Side-chain swaps in a minibinder against a Streptomyces acyl-CoA thioesterase

The target is an acyl-CoA thioesterase from Streptomyces: MTELPLVSRYAKLLPPDEPDGPFLYATDHVVTWGDTSKVGYLYYSRLIEWQGHLRELFALDFLDEYVRMLLQGHLMLTQSLSCEYLREIDLGDTISERLAVSWVNGPRMLGDFTYHRATPSGEELVARGQQMWVNATPQGHPAPWPPSVLDTCRQLNIDVAEALTA

The starting minibinder: SRDEEAEKTIKELEERIKDPDLKEAERNYLGNALLLTLKANGKKDRIDEAKELIKKAKEEAKKRQ

In silico complex, binder last:
């Protein structure tokens, strides 16, 4: 029923793509020469850099306690990442980058990224990405996400398994 | 400005949450959206007030059943 994007300090929330899915955390990019290869297509590594930036904006908007933990030496490890390039992305394209956190389970969290180019008829999917994140102690040991993180995830309609005590 | 847009969104959510004709799932969704919007815009001091508004709206909806 909510049709409005929800405004945040650094980005916006969009309605879920699917019924009962998570909110989408979204920002726009305009592709400039600094983002492109010699032939004018988006350089492949830019999507990875955009993923890193957007996940960090998400934490700054919603995860104050966790940001403080990271500044004090706790770790969020990137266990894996991927990009799938579906269509060429051109100089001057406006790209909507959307992060959906798909689930949280124990020390792990899965982030799914989609990339949509504006078109006269609406938009088209041009790329996808994924990252697996692991919460860890300063010594590098995987640990369950803090309760404040889990509570925020539940508010975002993310599939959350309860953190297990060790 | 972004602050002005955030306040507009907060105000609209507060009004929509009070709608007596909302289904329970819609009210829950809007309540979570209000709390997230406050959090994401540095308005944590307003979260308790918002939780009370959500609670009252749910109680009023039950009376109408």
């Amino acid at each position: 029923m909510t049709e409005l994007p929800l405004v945040s300090r650094y980005a916006k929330l969009l309605p879920p793509d699917e019924p009962d899915g998570p909110f989408l955390y979204a920002t726009d990019h305009v592709v400039t020469w600094g983002d492109t290869s010699k032939v004018g297509y988006l350089y492949y590594s830019r999507l990875i850099e955009w993923q890193g930036h957007l996940r960090e904006l998400f934490a700054l908007d919603f995860l104050d306690e966790y940001v403080r933990m990271l500044l004090q030496g706790h770790l969020m490890l990137t266990q894996s990442l991927s990009c799938e390039y579906l269509r060429e992305i051109d100089l001057g394209d406006t790209i909507s980058e959307r992060l959906a956190v798909s689930w949280v389970n124990g020390p792990r969290m899965l982030g799914d990224f989609t990339y949509h180019r504006a078109t006269p008829s609406g938009e088209e999917l041009v790329a996808r990405g994924q990252q697996m994140w692991v919460n860890a102690t300063p010594q590098g040991h995987p640990a369950p996400w803090p309760p404040s993180v889990l509570d925020t995830c539940r508010q975002l309609n993310i599939d959350v398994a309860e953190a297990l005590t060790a | 400005s972004r602050d002005e847009e955030a306040e507009k969104t907060i105000k609209e959510l507060e009004e929509r949450i009070k709608d007596p004709d909302l289904k329970e799932a819609e009210r829950n969704y809007l309540g979570n959206a209000l709390l997230l919007t406050l959090k994401a815009n540095g308005k944590k001091d307003r979260i308790d007030e918002a939780k009370e508004l959500i609670k009252k709206a749910k109680e009023e909806a039950k009376k109408r059943q």

All structures and binding effects described here were predicted by computation, and none was measured.

The first trial, D3→E/L35→D/T37→V, reduced predicted binding. The binder's D3, in helix 1, had no stable target contact. In helix 2, L35 had only grazed the target's Q155, and T37 its L6 and V7. The variant could not be placed reliably, and such faint contacts did not explain why. The starting sequence remained the working design.

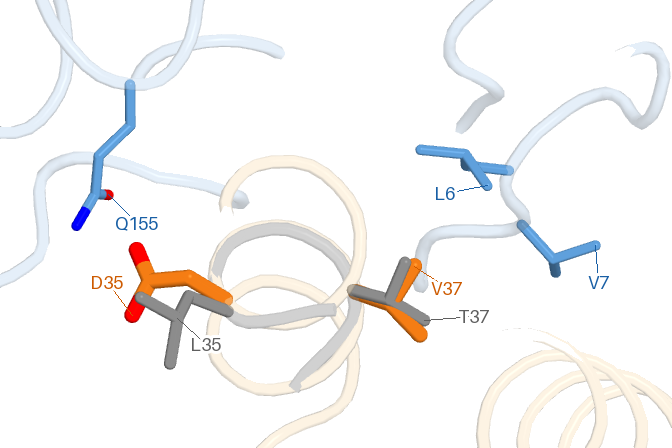
T37→V and L35→D overlaid on the earlier pose near target L6, V7 and Q155, with old side chains gray, new ones orange and target residues blue. Dashes in these pictures mark polar contacts in a single prediction; the text counts only contacts that most of the models share.

With R2→K/N32→S/K39→L, predicted binding was reduced and the docking became uncertain. The binder's R2 had rested against target V7 and R9 and hydrogen-bonded to the S8 backbone. In helix 2, N32 had leaned on target Q155, while K39 hydrogen-bonded to T152 and Q155. Leucine's side chain cannot make those bonds, a plausible cost, though the other swaps also removed reach or bonding groups.

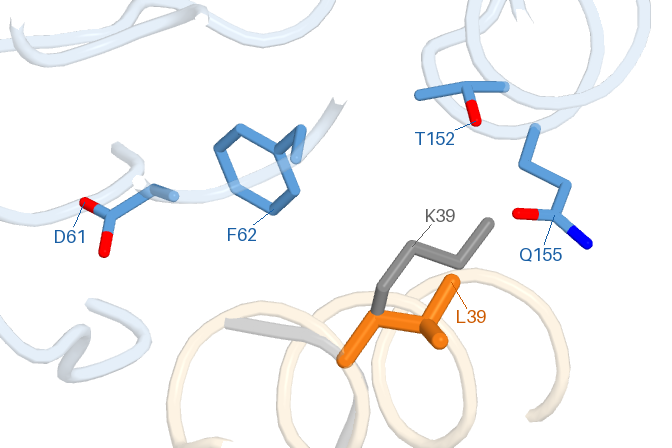
K39→L overlaid on the earlier pose, with target D61, F62, T152 and Q155.

A33→V/T37→V, both in helix 2, improved predicted binding and became the working design. Binder A33 had touched target L6, whereas valine reached both L6 and F23. At 37, a glancing contact became real packing on L6. Valine adds bulk to alanine and replaces threonine's hydroxyl with a methyl, so the pair probably suited these greasy loop residues better. Elsewhere, binder R16 traded its backbone hydrogen bond to target M1 for packing, and binder A40 lost touch with target D61.

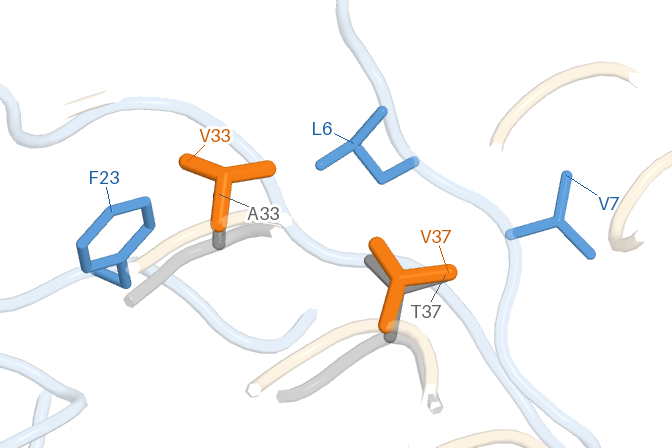
A33→V and T37→V beside target L6, V7 and F23.

Predicted binding was greatly reduced by V33→I/N41→Y, which left no trustworthy model of the complex. Isoleucine may have overfilled the binder's spot against target L6 and F23. Binder N41, also in helix 2, had hydrogen-bonded to the target's V7 backbone and sat against S8, a close polar fit that a tyrosine ring would struggle to copy.

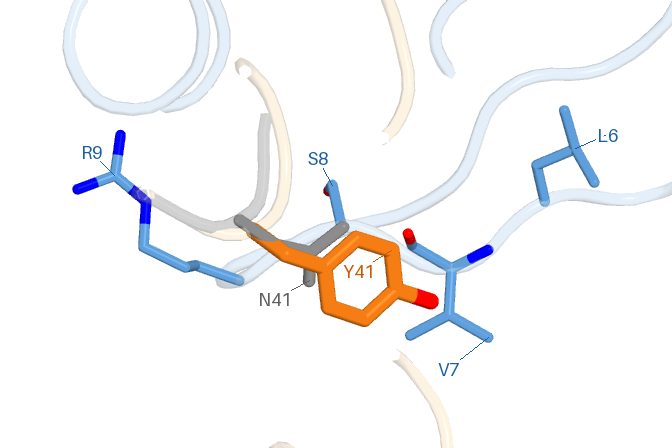
N41→Y overlaid on the earlier pose, with target L6, V7, S8 and R9.

The trial of E5→K/V37→D/K44→H also reduced predicted binding sharply, with no dependable placement. Binder E5, in helix 1, had lain against target V7, and V37 against L6. K44, in helix 3, had formed a salt bridge with target D64. Aspartate beside a leucine puts charge on a hydrophobic surface, and mostly neutral histidine is a poor salt-bridge partner, so several causes were plausible.

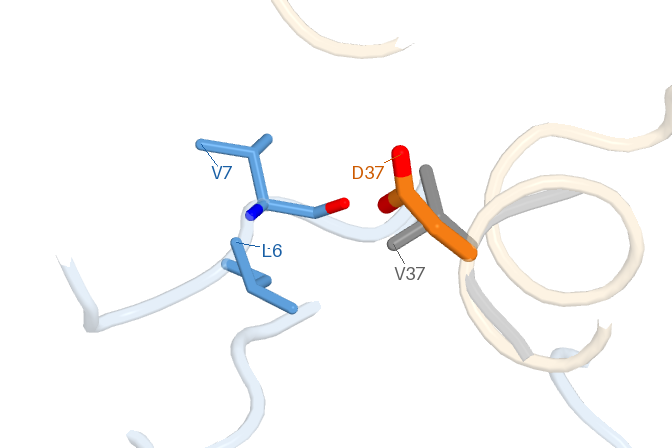
V37→D overlaid on the earlier pose, with target L6 and V7.

T9→W/E26→Y/V33→I brought a large reduction in predicted binding, and the binding mode was unresolved. Binder T9, in helix 1, had brushed target L6. In helix 2, E26 had contacted target M1, and V33 both L6 and F23. All three replacements were bulkier, which suggested crowding against the target's N-terminal loop. Isoleucine at 33 had now appeared in two poor variants, though never alone.

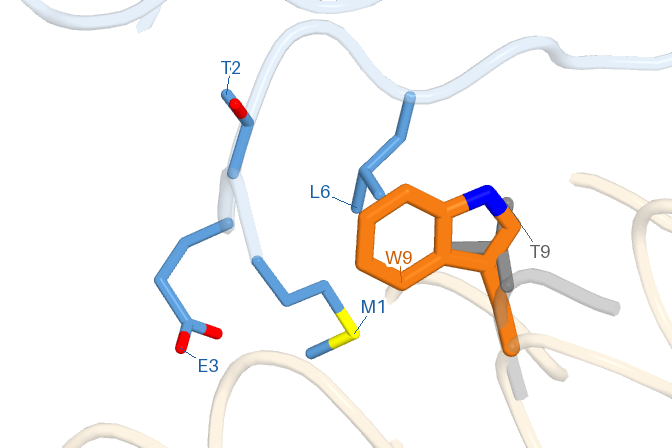
T9→W with target M1, T2, E3 and L6.

After L13→S/L35→R, predicted binding was heavily reduced and no convincing complex emerged. Binder L13 had no persistent target contact and L35 only skimmed target Q155, so lost contacts explained little. Serine may have weakened helix 1 or its packing within the binder, or arginine may have fitted badly beside Q155.

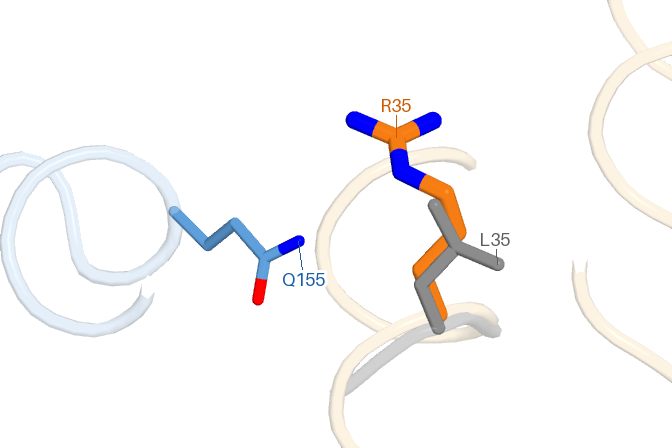
L35→R beside target Q155.

E26→K/Y29→N, in helix 2, reduced predicted binding and left the binder's position in doubt. Binder E26 had sat against target M1, and Y29 against F23. Small, polar asparagine cannot supply a ring to meet a phenylalanine, which may have mattered, although the charge reversal at 26 could have contributed too.

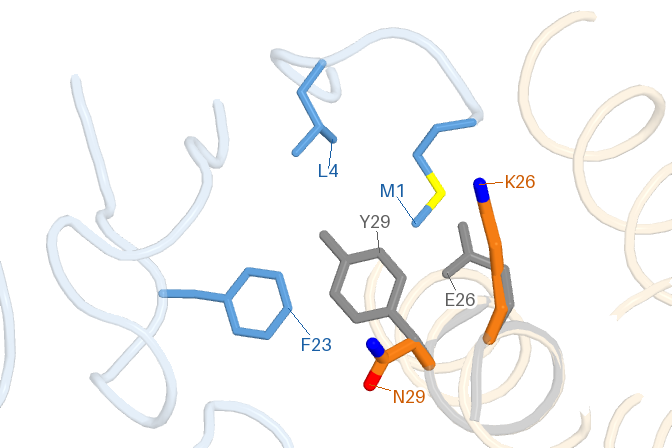
Y29→N and E26→K overlaid on the earlier pose, with target M1, L4 and F23.

For E5→D/R16→L/L36→E, predicted binding was much reduced, without a credible docked structure. In helix 1, binder E5 and R16 had touched target V7 and M1 respectively, and both were shortened. L36, in helix 2, had nestled among target L13, F23, Q155 and L156. Burying a carboxylate in that largely hydrophobic patch seemed the likeliest problem.

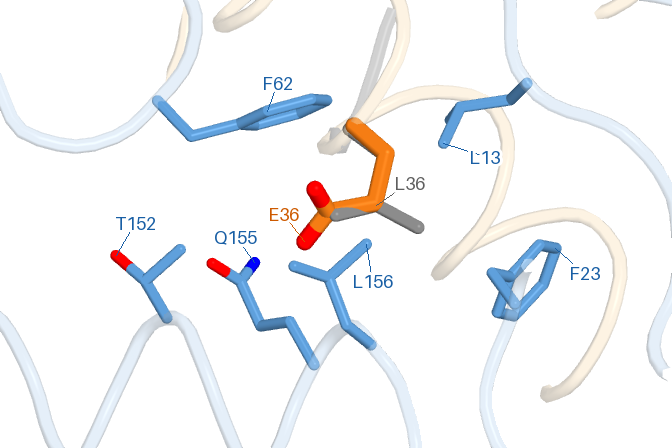
L36→E overlaid on the earlier pose, with target L13, F23, F62, T152, Q155 and L156.

D19→N/E24→T/L35→D greatly improved predicted binding and became the working design. Binder positions 19, in a loop, and 24, in helix 2, had no lasting target contact before or after. Where L35 had grazed target Q155, aspartate hydrogen-bonded to it, a natural pairing of carboxylate and amide. Helix 1 also engaged differently: binder T9 bonded to the target's P5 backbone, and binder L13 and R16 settled against target L4. Meanwhile, R16 left target M1 and binder L36 left F23. The new bond at 35 may have helped, but L35→D had also been in the first trial, so any benefit probably depended on the surrounding sequence.

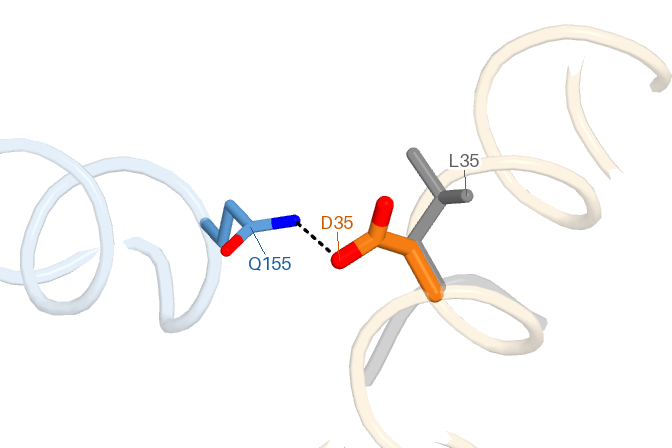
L35→D beside target Q155.

R16→M/G42→Q reduced predicted binding by a wide margin, and the modelled arrangement was unreliable. Binder R16 had packed against target L4, while G42, in the loop after helix 2, only brushed target R9. Methionine ought to tolerate a leucine neighbour, so the contacts gave no clear answer. Glycine may have allowed a turn that larger residues resist.

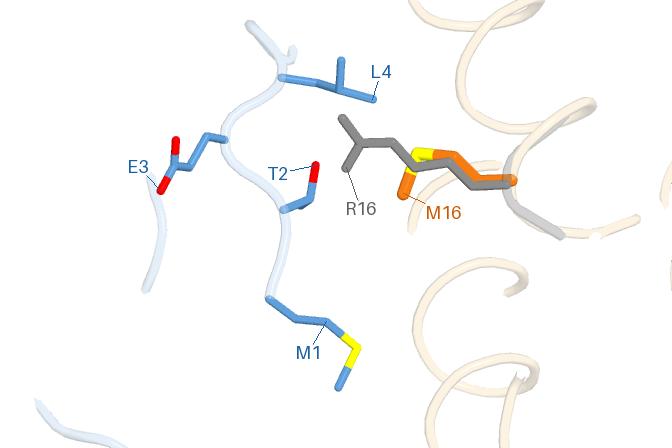
R16→M overlaid on the earlier pose, with target M1, T2, E3 and L4.

With D3→E/A25→Y, predicted binding improved, and the pair was carried into the working design. Neither binder position, in helices 1 and 2, held a stable target contact with either side chain. The only gain was binder R2 packing against target V7 again. Glutamate favors helices more than aspartate and might have steadied the start of helix 1, but the contacts did not establish a cause.

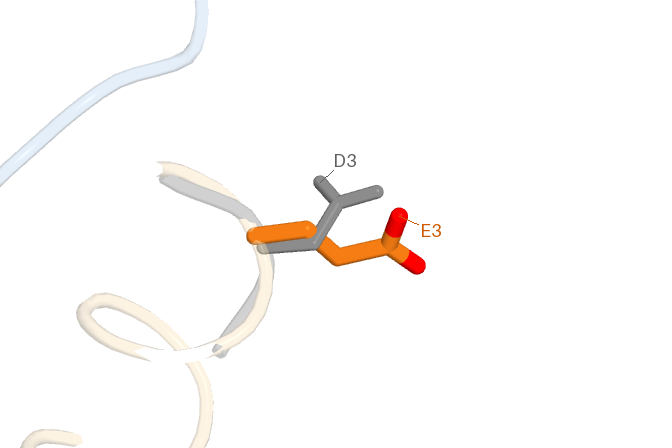
D3→E, with no target residue near enough to be drawn.

A steep reduction in predicted binding followed R2→E/A6→V, both in helix 1, and the complex could not be modelled with confidence. Binder R2 had lain on target V7 and hydrogen-bonded to the backbone of S8, R9 and A11. Arginine can donate to several carbonyls at once, whereas glutamate would repel them. Binder A6 had only skimmed V7, though valine might have crowded it.

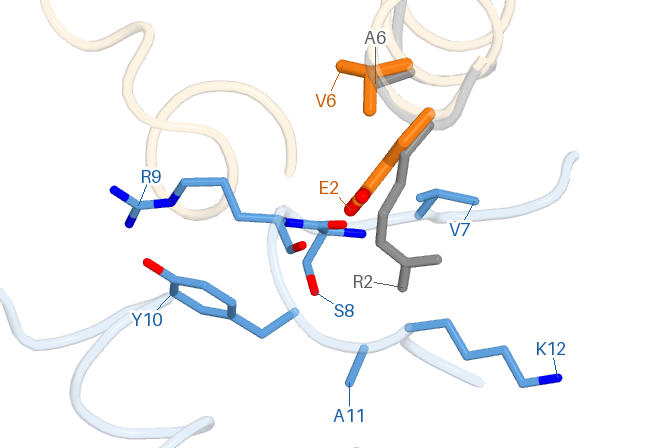
R2→E and A6→V overlaid on the earlier pose, with target V7 through K12.

L30→H/G42→W reduced predicted binding substantially. Binder L30, in helix 2, had grazed target T2, and histidine kept no regular contact. Tryptophan at 42 went beyond glycine's faint touch to pack on target R9 and Y10. However, binder Y29 lost target M1, V37 lost L6, and N41 lost its bond to the R9 backbone. The ring may have gained its contacts by displacing helix 2, though histidine could also have disturbed the fit.

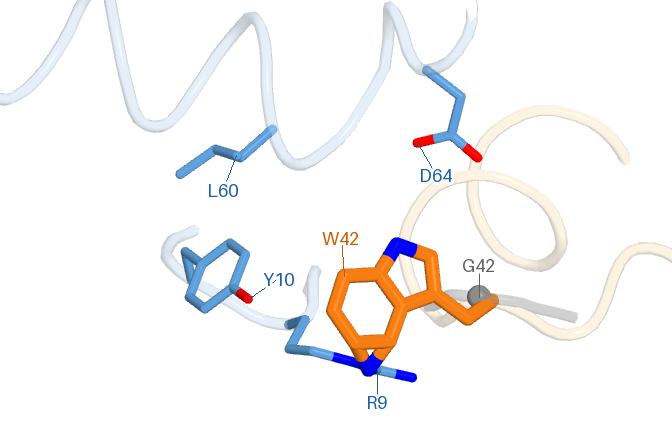
G42→W with target R9, Y10, L60 and D64.

Predicted binding was strongly reduced with L30→V/L36→Y/A40→P, which gave no well-defined placement. Binder L30 had been marginal, but L36 had fitted among target L13, F62, Q155 and L156, where tyrosine may have been too large. Binder A40 had tucked against target S8, D61 and F62 while its backbone hydrogen-bonded to R9. Proline lacks a backbone NH and distorts helices, so it probably upset that geometry.

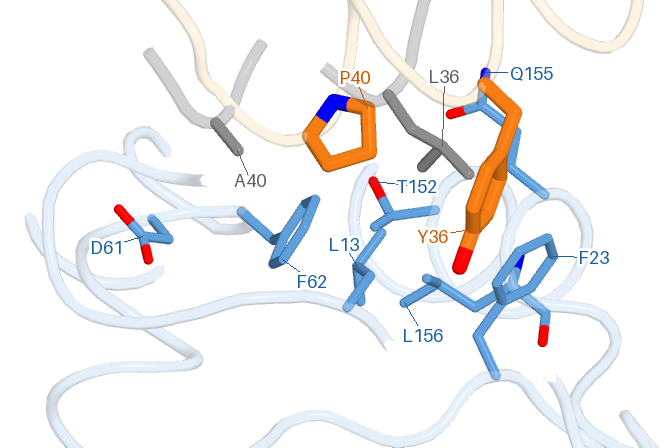
L36→Y and A40→P overlaid on the earlier pose, with target L13, F23, D61, F62, T152, Q155 and L156.

R2→E/E12→Q/A40→E left predicted binding far reduced and the binder without a settled position. Glutamate at 2 again removed the arginine that had bonded to the target backbone. Binder E12, in helix 1, had rested on target L4, and glutamine was a mild change. At 40, glutamate put a longer, negative side chain into a snug site beside target D61, plausibly adding crowding and repulsion.

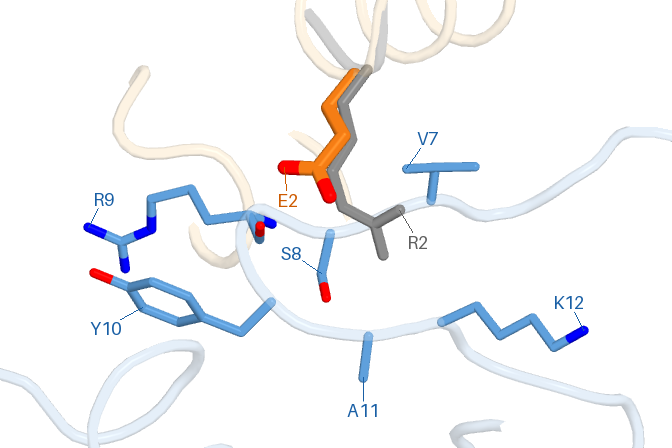
R2→E overlaid on the earlier pose, with target V7 through K12.

The best design overall carried D3→E/D19→N/E24→T/A25→Y/A33→V/L35→D/T37→V: SREEEAEKTIKELEERIKNPDLKTYERNYLGNVLDLVLKANGKKDRIDEAKELIKKAKEEAKKRQ

Its predicted binding was greatly improved over the start, with a confidently modelled interface. It included every swap from the first trial, a reminder that a poor combination need not condemn its members.

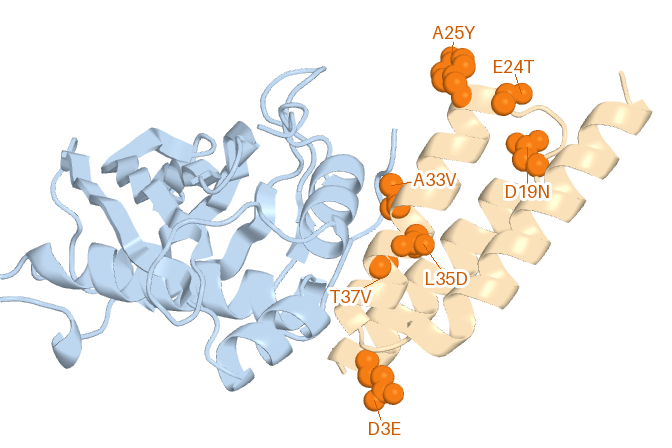
The whole final complex, with the target pale blue, the binder pale orange and side chains that differ from the start as orange spheres.

Since swaps always came in groups, preferences at single positions remain inferences. The predictions favor a hydrophobic face on binder helix 2: an aromatic at 29 against target F23, valines at 33 and 37 over L6, leucine at 36 among target L13, F62 and L156, and a small alanine at 40 by F62. Helix 1 supports this by laying binder T9, E12, L13 and R16 against target L4.

Around that core they favor polar partners. Binder R2 and N41, along with the backbone of A40, hydrogen-bond to the target's V7 to A11 stretch. Binder N32, D35 and K39 engage target Q155, with K39 also reaching T152, and binder K44 pairs with target D64. The predictions argue against acidic residues at binder positions 2, 36, 37 and 40, extra bulk at 9, 33, 36 and 41, proline at 40, and replacing the glycine at 42 with a large side chain.